Client: A proline at the start of a helix sits in the middle of my site on the target, a bacterial thioredoxin-like fold domain-containing protein. My binder is a 67-residue minibinder.

Target sequence: MSAIKAEVLGTGCKKCQQLEANVKAALTNLDLEGDVFHTTDPMQIAERGVMKTPALVINDQVVTQGKVLSAQEIQPYLKA

Starting binder: SSSDDEKEAILKELYRIYDRYFDRQLERYARKGPITPELLRRYYLVKENMIKDIYDEVIDDDDDDDD

Modelled complex:
């Protein structure tokens, strides 16, 4: 089936970079294939219902905003 | 001036630099159709949060006395 789609929403600052790395680590930990995208467009971010960055969207569902989740915290969202 | 005055000046400069970028993104979106009041309100919250994130990085690089 299709690979996991993960999006990090935010400025590309250190927090966003760390969250992106954590998502990639979580995918590797679970031996899953996935695409990780980074979206900086503030209108796209607002359209997703996000008010605080960095935010993480997995398979089109906002799983967190305003927090940098660890790889372990991300893993349950990748299995659902 | 004090360290607090310098940090405030940095924040004002970040708003000055990034206001045009954010206005342009809003303008580009508005060309596609009307923006609901809810979306517009969320957009401004996003804008302030993103500028704050940039500010926090600038302060970290410029000031190492965080507790």
């Amino acid at each position: 089936m299709s690979a996991i789609k993960a999006e990090v929403l935010g400025t590309g600052c250190k927090k966003c970079q760390q969250l992106e790395a954590n998502v990639k680590a979580a995918l590797t930990n679970l031996d899953l294939e996935g695409d990780v995208f980074h979206t900086t467009d503030p209108m796209q971010i607002a359209e997703r219902g996000v008010m605080k960055t960095p935010a993480l969207v997995i398979n089109d569902q906002v799983v967190t905003q305003g927090k940098v989740l660890s790889a372990q915290e991300i893993q349950p969202y990748l299995k659902a | 001036s004090s360290s607090d005055d310098e940090k405030e000046a940095i924040l004002k400069e970040l708003y000055r630099i990034y206001d045009r970028y954010f206005d342009r993104q809003l303008e580009r979106y508005a060309r596609k159709g009307p923006i609901t009041p809810e979306l517009l309100r969320r957009y401004y919250l996003v804008k302030e949060n993103m500028i704050k994130d940039i500010y926090d990085e600038v302060i970290d690089d410029d000031d190492d006395d965080d507790d």

Consultant: Every structure and binding outcome here comes from prediction, not measurement. That proline is target Pro42, touched by both binder helices. The second helix also runs past target Met51 and Thr53 toward Lys14 and Lys15. We compare each design with the parent, meaning the best so far.

Client: Leu26Ile + Leu39Phe + Asn49Asp: keep or toss?

Consultant: Toss; predicted binding worsens. In the parent, both leucines pack against target Met43, and Asn49 hydrogen-bonds to target Thr53. The design has no dependable bound structure, so I cannot single out a culprit.

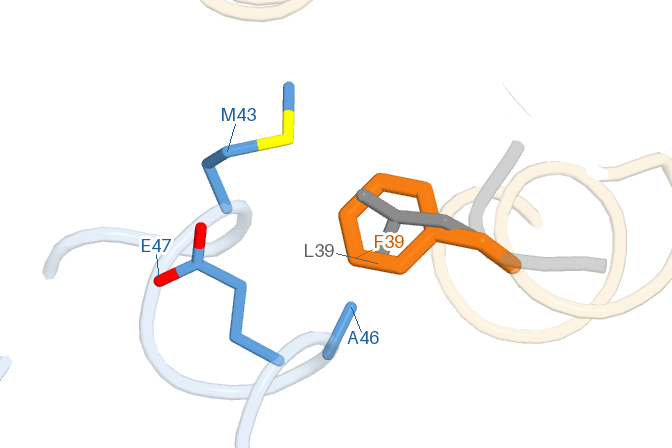
Leu39Phe beside target Met43, Ala46 and Glu47, with the old side chain gray, the new one orange and target residues blue. The close-ups each come from a single predicted structure, whose polar contacts are dashed; the text follows the consensus of the predictions, so the two can differ.

Client: What's the verdict on Tyr43Phe + Asp56Glu?

Consultant: Indifferent: no real change is predicted, so the parent stays. Phe43 covers target Pro42 and Met43 as tyrosine does. The longer Glu56 forms a salt bridge with target Lys15, which aspartate only grazes, while binder Leu26 and Met50 each lose a packing partner and Met50 gains another.

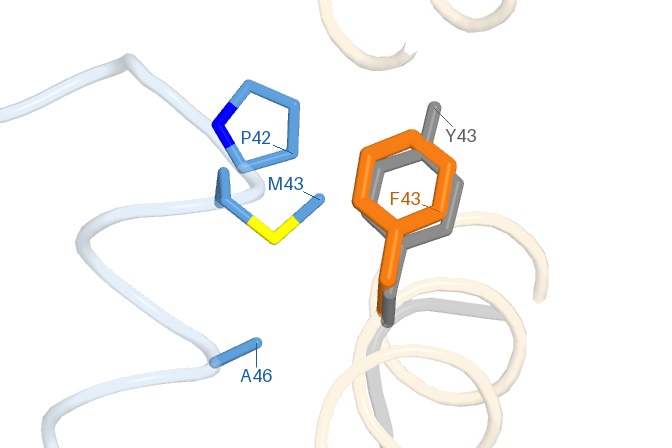
Tyr43Phe with target Pro42, Met43 and Ala46.

Client: Is Phe22Trp + Gln25Trp + Arg42Met a help, a hindrance or neither?

Consultant: A predicted hindrance. Trp22 still rests on target Pro42, but Trp25 shifts to target Asp41. Methionine cannot replace arginine's hydrogen bond to the target Ala46 backbone, and binder Asn49 lets go of target Thr53. Those lost bonds may contribute.

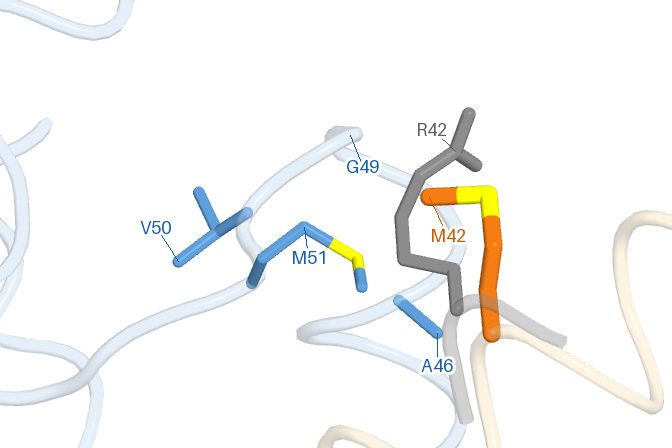
Arg42Met with target Ala46, Gly49, Val50 and Met51.

Client: I need something at least as good as the parent. Does Gln25Ile + Glu57Asp clear that bar?

Consultant: Yes, it is predicted to surpass it, and becomes the parent. Ile25 replaces a polar side chain against target Pro42, plausibly suiting that nonpolar ring. Asp57 keeps glutamate's contacts with target Cys13 and Lys14, including the backbone hydrogen bond. Binder Tyr29 also switches its hydrogen bond from target Glu47 to Asp41. Either substitution could be responsible.

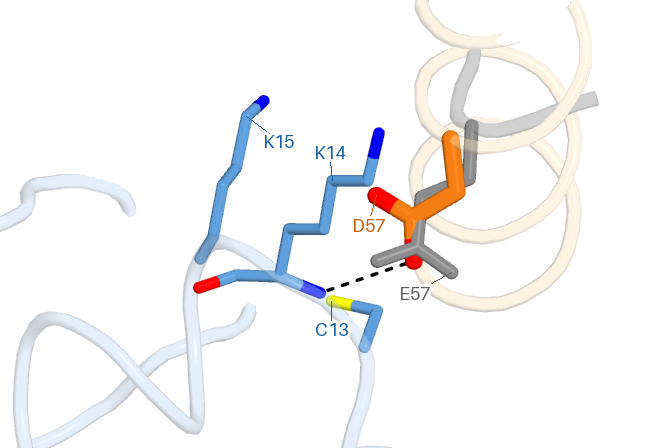
Glu57Asp with target Cys13, Lys14 and Lys15.

Client: What outcome do you expect from Leu39Phe + Val46Pro + Ile54Met?

Consultant: Likely much weaker binding, with no reliable placement on the target. The parent's Val46 nestles among target Pro42, Ile45, Ala46 and Met51, whereas Ile54 just brushes target Thr11. A mid-helix proline could distort that central contact, though the other substitutions may share the blame.

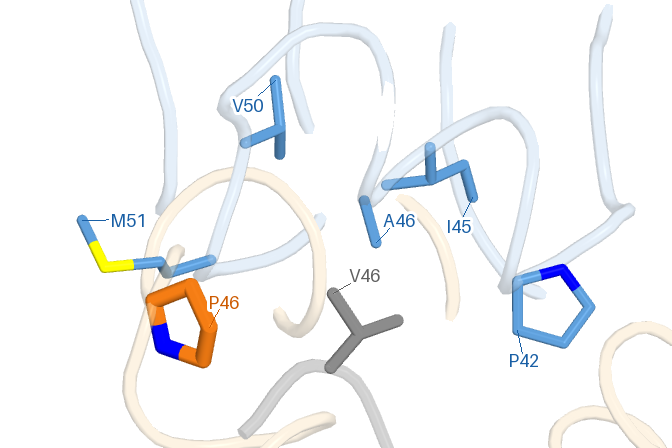
Val46Pro, overlaid on the parent's pose, with target Pro42, Ile45, Ala46, Val50 and Met51.

Client: Is Ile25Leu an upgrade?

Consultant: No, a predicted downgrade. Both isomers touch target Pro42, so the contacts don't explain it. Perhaps isoleucine's branching nearer the backbone fits the ring better.

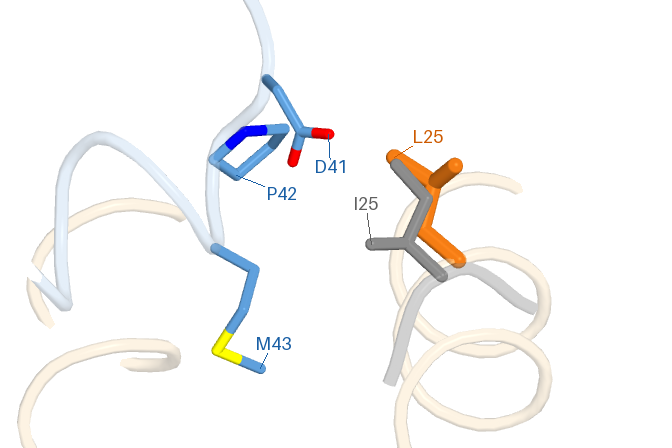
Ile25Leu with target Asp41, Pro42 and Met43.

Client: Keep or toss Tyr29Val + Leu39Ile + Met50Leu?

Consultant: Toss; predicted binding worsens sharply, and no credible complex emerges. Valine cannot make Tyr29's hydrogen bond to target Asp41. Branched leucine may fit poorly where flexible Met50 lies among target Gly10, Thr11, Pro42 and Thr53, and Ile39 reshapes a contact with target Met43. Their effects cannot be separated.

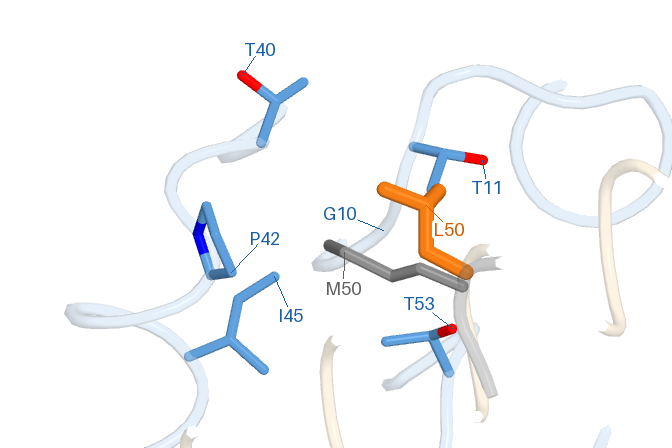
Met50Leu, overlaid on the parent's pose, with target Gly10, Thr11, Thr40, Pro42, Ile45 and Thr53.

Client: And the verdict on Asn49Ser?

Consultant: Favorable: stronger predicted binding, making this the new parent. The outgoing Asn49 hydrogen-bonds to the target Met51 backbone. Serine instead bonds to both the backbone and side chain of target Thr53, still touching target Lys52. Asparagine makes those bonds in the starting design too, so the small hydroxyl may simply make them more comfortably.

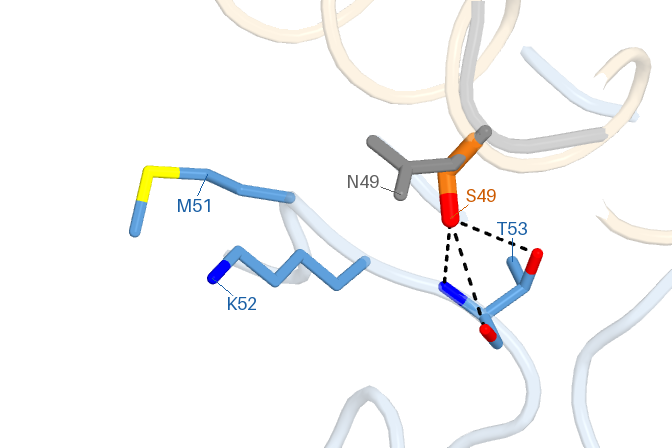
Asn49Ser with target Met51, Lys52 and Thr53.

Client: Does Pro34Gly + Tyr43Phe + Glu48Ala help or hinder?

Consultant: It is predicted to hinder. Phe43 retains target Pro42 and Met43, and positions 34 and 48 have no lasting target contact before or after. Glycine may loosen the binder's loop, and binder Lys52 now sits near the similarly charged target Lys15, but the cause is uncertain.

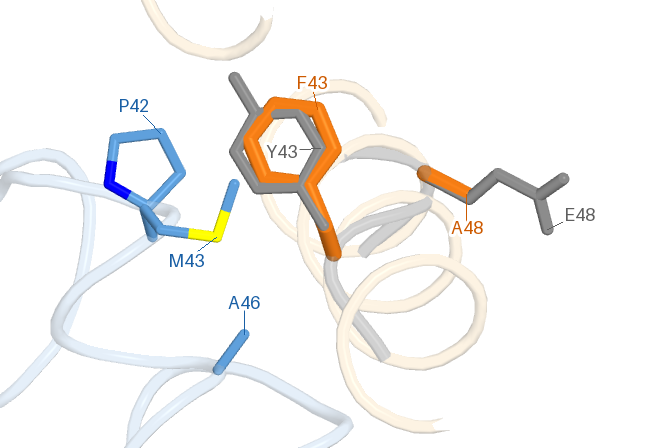
Tyr43Phe and Glu48Ala with target Pro42, Met43 and Ala46.

Client: Does Arg28Glu + Leu39Arg at least match the parent?

Consultant: No, it is expected to fall short. Glu28 forfeits arginine's salt bridge with target Asp41. Arg39 gains one with target Glu47 but gives up leucine's packing on target Met43 and Ala46. The new charge pair apparently cannot cover the combined losses.

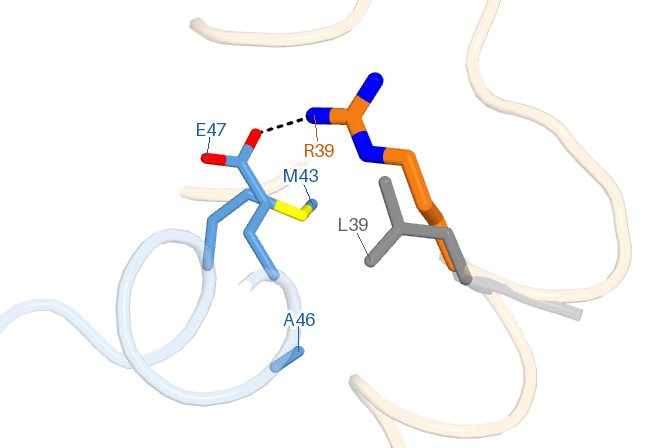
Leu39Arg with target Met43, Ala46 and Glu47.

Client: Give me the expected outcome of Tyr29Arg + Arg42Lys + Asp57Arg.

Consultant: Likely impaired binding. Arg29 pairs with target Glu47 but abandons target Asp41. Lys42 still touches target Gly49 and Met51, without arginine's backbone hydrogen bond. Arg57 loses target Lys14, as does binder Asp60, which would fit repulsion between positive charges.

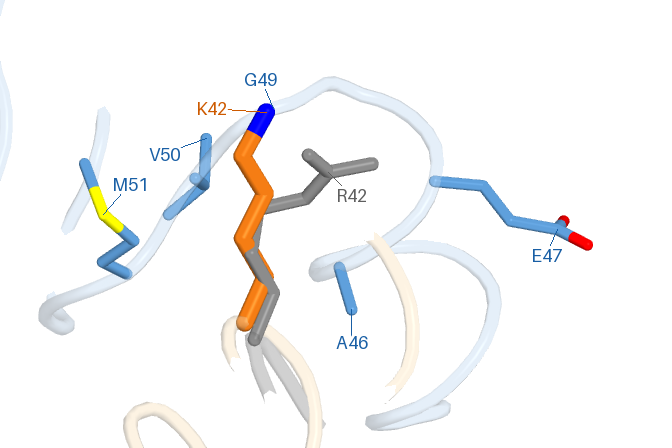
Arg42Lys with target Ala46, Glu47, Gly49, Val50 and Met51.

Client: Would Leu39Tyr be an upgrade?

Consultant: No, a large predicted downgrade. Tyrosine trades leucine's packing on target Met43 for a hydrogen bond to its backbone. Meanwhile binder Tyr29 loses target Asp41, and binder Met50 loses target Gly10. The bulky ring probably disturbs how the binder sits.

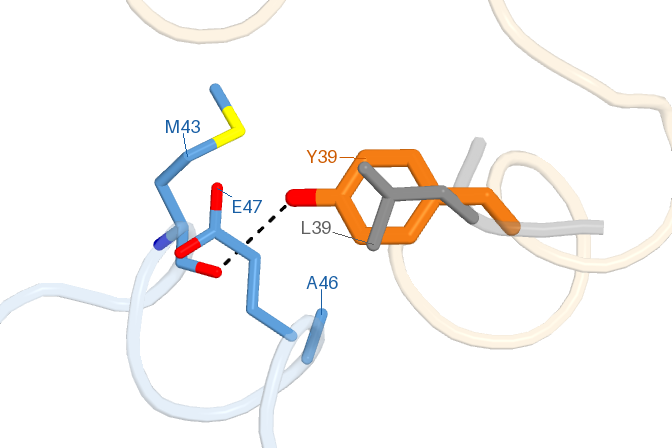
Leu39Tyr with target Met43, Ala46 and Glu47.

Client: Tyr43Phe alone: keep or toss?

Consultant: Either, as predicted binding is about the same; the parent keeps tyrosine. Both rings lie against target Pro42 and Met43, suggesting the hydroxyl is dispensable.

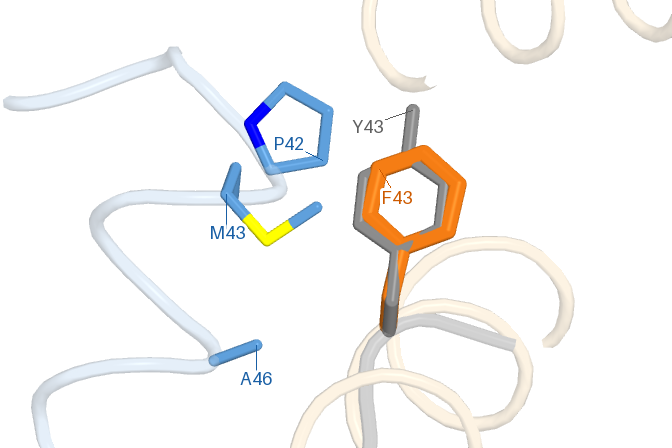
Tyr43Phe with target Pro42, Met43 and Ala46.

Client: What's your verdict on Ile35Leu?

Consultant: Indifferent: no real change is expected, and Ile35 stays. Either side chain only skims target Met43 from the binder's loop, so there is probably little to gain or lose.

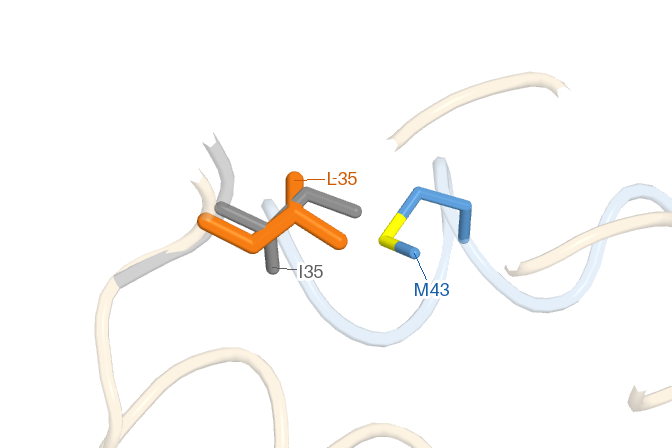
Ile35Leu with target Met43.

Client: Help, hindrance or neither for Asp56Glu + Asp62Leu + Asp66Leu?

Consultant: A predicted help, and all three carry forward. Glu56 maintains the salt bridge to target Lys15 that Asp56 already makes in this parent. Positions 62 and 66 make no sustained contact either way, so the interface doesn't explain the gain. Leucines might steady the helix by easing repulsion in the acidic tail.

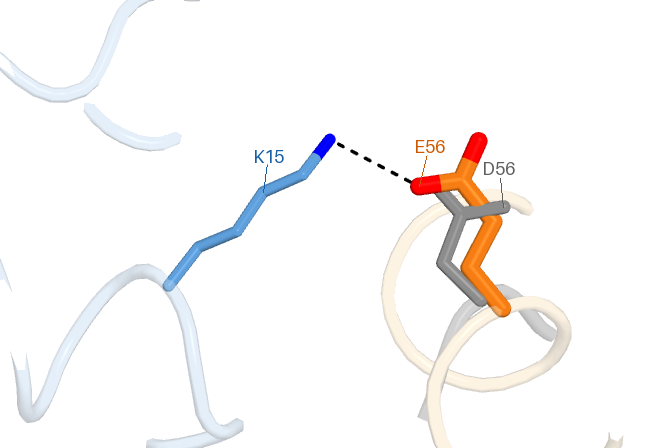
Asp56Glu with target Lys15.

Client: Is Tyr43Phe + Leu45Ala + Asp67Gln at least as good as the parent?

Consultant: Yes, it is predicted to match it, so the parent stands. Phe43 preserves the ring contacts, Ala45 still touches target Met51, and position 67 stays clear of the target. Leucine's bulk at 45 seems unnecessary, at least in this combination.

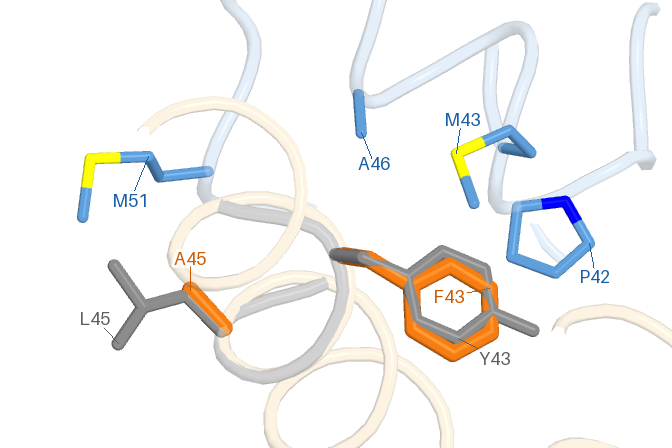
Tyr43Phe and Leu45Ala with target Pro42, Met43, Ala46 and Met51.

Client: What do you expect from Leu39Phe by itself?

Consultant: Likely weaker binding. Phenylalanine keeps leucine's partners, target Met43, Ala46 and Glu47. Yet binder Tyr29 again loses target Asp41, and binder Met50 loses target Gly10, despite some new packing elsewhere. Tyrosine causes the same losses, which points to ring bulk as the problem.

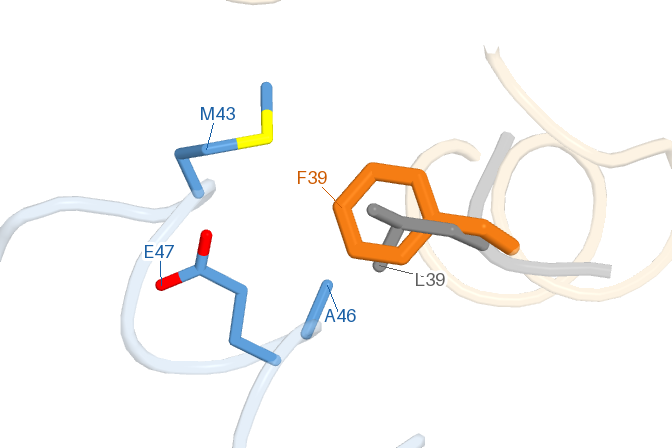
Leu39Phe with target Met43, Ala46 and Glu47.

Client: Is Tyr43Asp + Leu45Arg + Asp57Gln an upgrade?

Consultant: No, a steep predicted downgrade, without a trustworthy bound arrangement. Asp43 puts charge where a ring covers target Pro42 and Met43, Arg45 puts charge beside target Met51, and Gln57 removes an acid near target Lys14. Any could contribute.

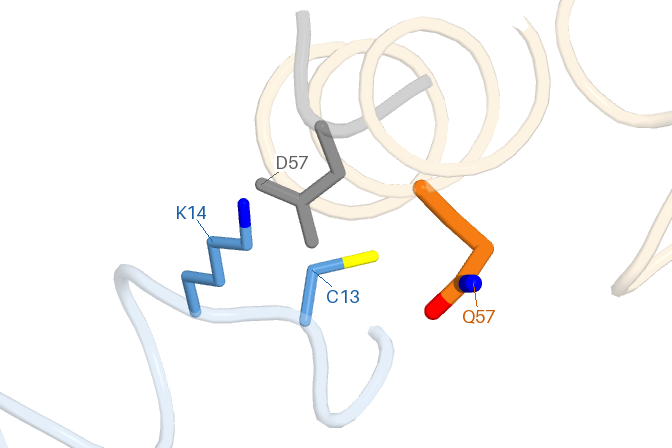
Asp57Gln, overlaid on the parent's pose, with target Cys13 and Lys14.

Client: Which design is best overall?

Consultant: The one carrying Gln25Ile + Asn49Ser + Asp56Glu + Glu57Asp + Asp62Leu + Asp66Leu. It is predicted to bind far better than the start, with a confidently modelled interface.

Final binder: SSSDDEKEAILKELYRIYDRYFDRILERYARKGPITPELLRRYYLVKESMIKDIYEDVIDDLDDDLD

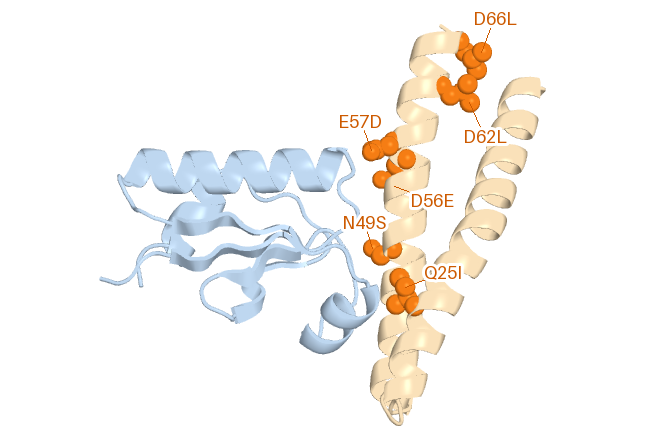
The whole final complex, with the target pale blue, the binder pale orange and side chains that differ from the start as orange spheres.

Client: So what does this target want from a binder?

Consultant: The predictions favor nonpolar cover around target Pro42, Met43 and Ala46, supplied by binder Phe22, Ile25, Leu39, Val46, Met50 and a ring at 43, either tyrosine or phenylalanine. Around that core they favor Ser49 bonding to target Thr53, Arg42 reaching the target Ala46 backbone, and Arg28 and Tyr29 holding target Asp41. Acids at binder 53, 56, 57 and 61 complement target Lys14 and Lys15. Of these preferences, single substitutions support only those at 25, 39, 43 and 49.

They disfavor aromatic rings at 39 and leucine at 25. Less certainly, because these come in combinations, they argue against proline at 46, charge in the nonpolar core, replacing Arg42 and a positive side chain at 57.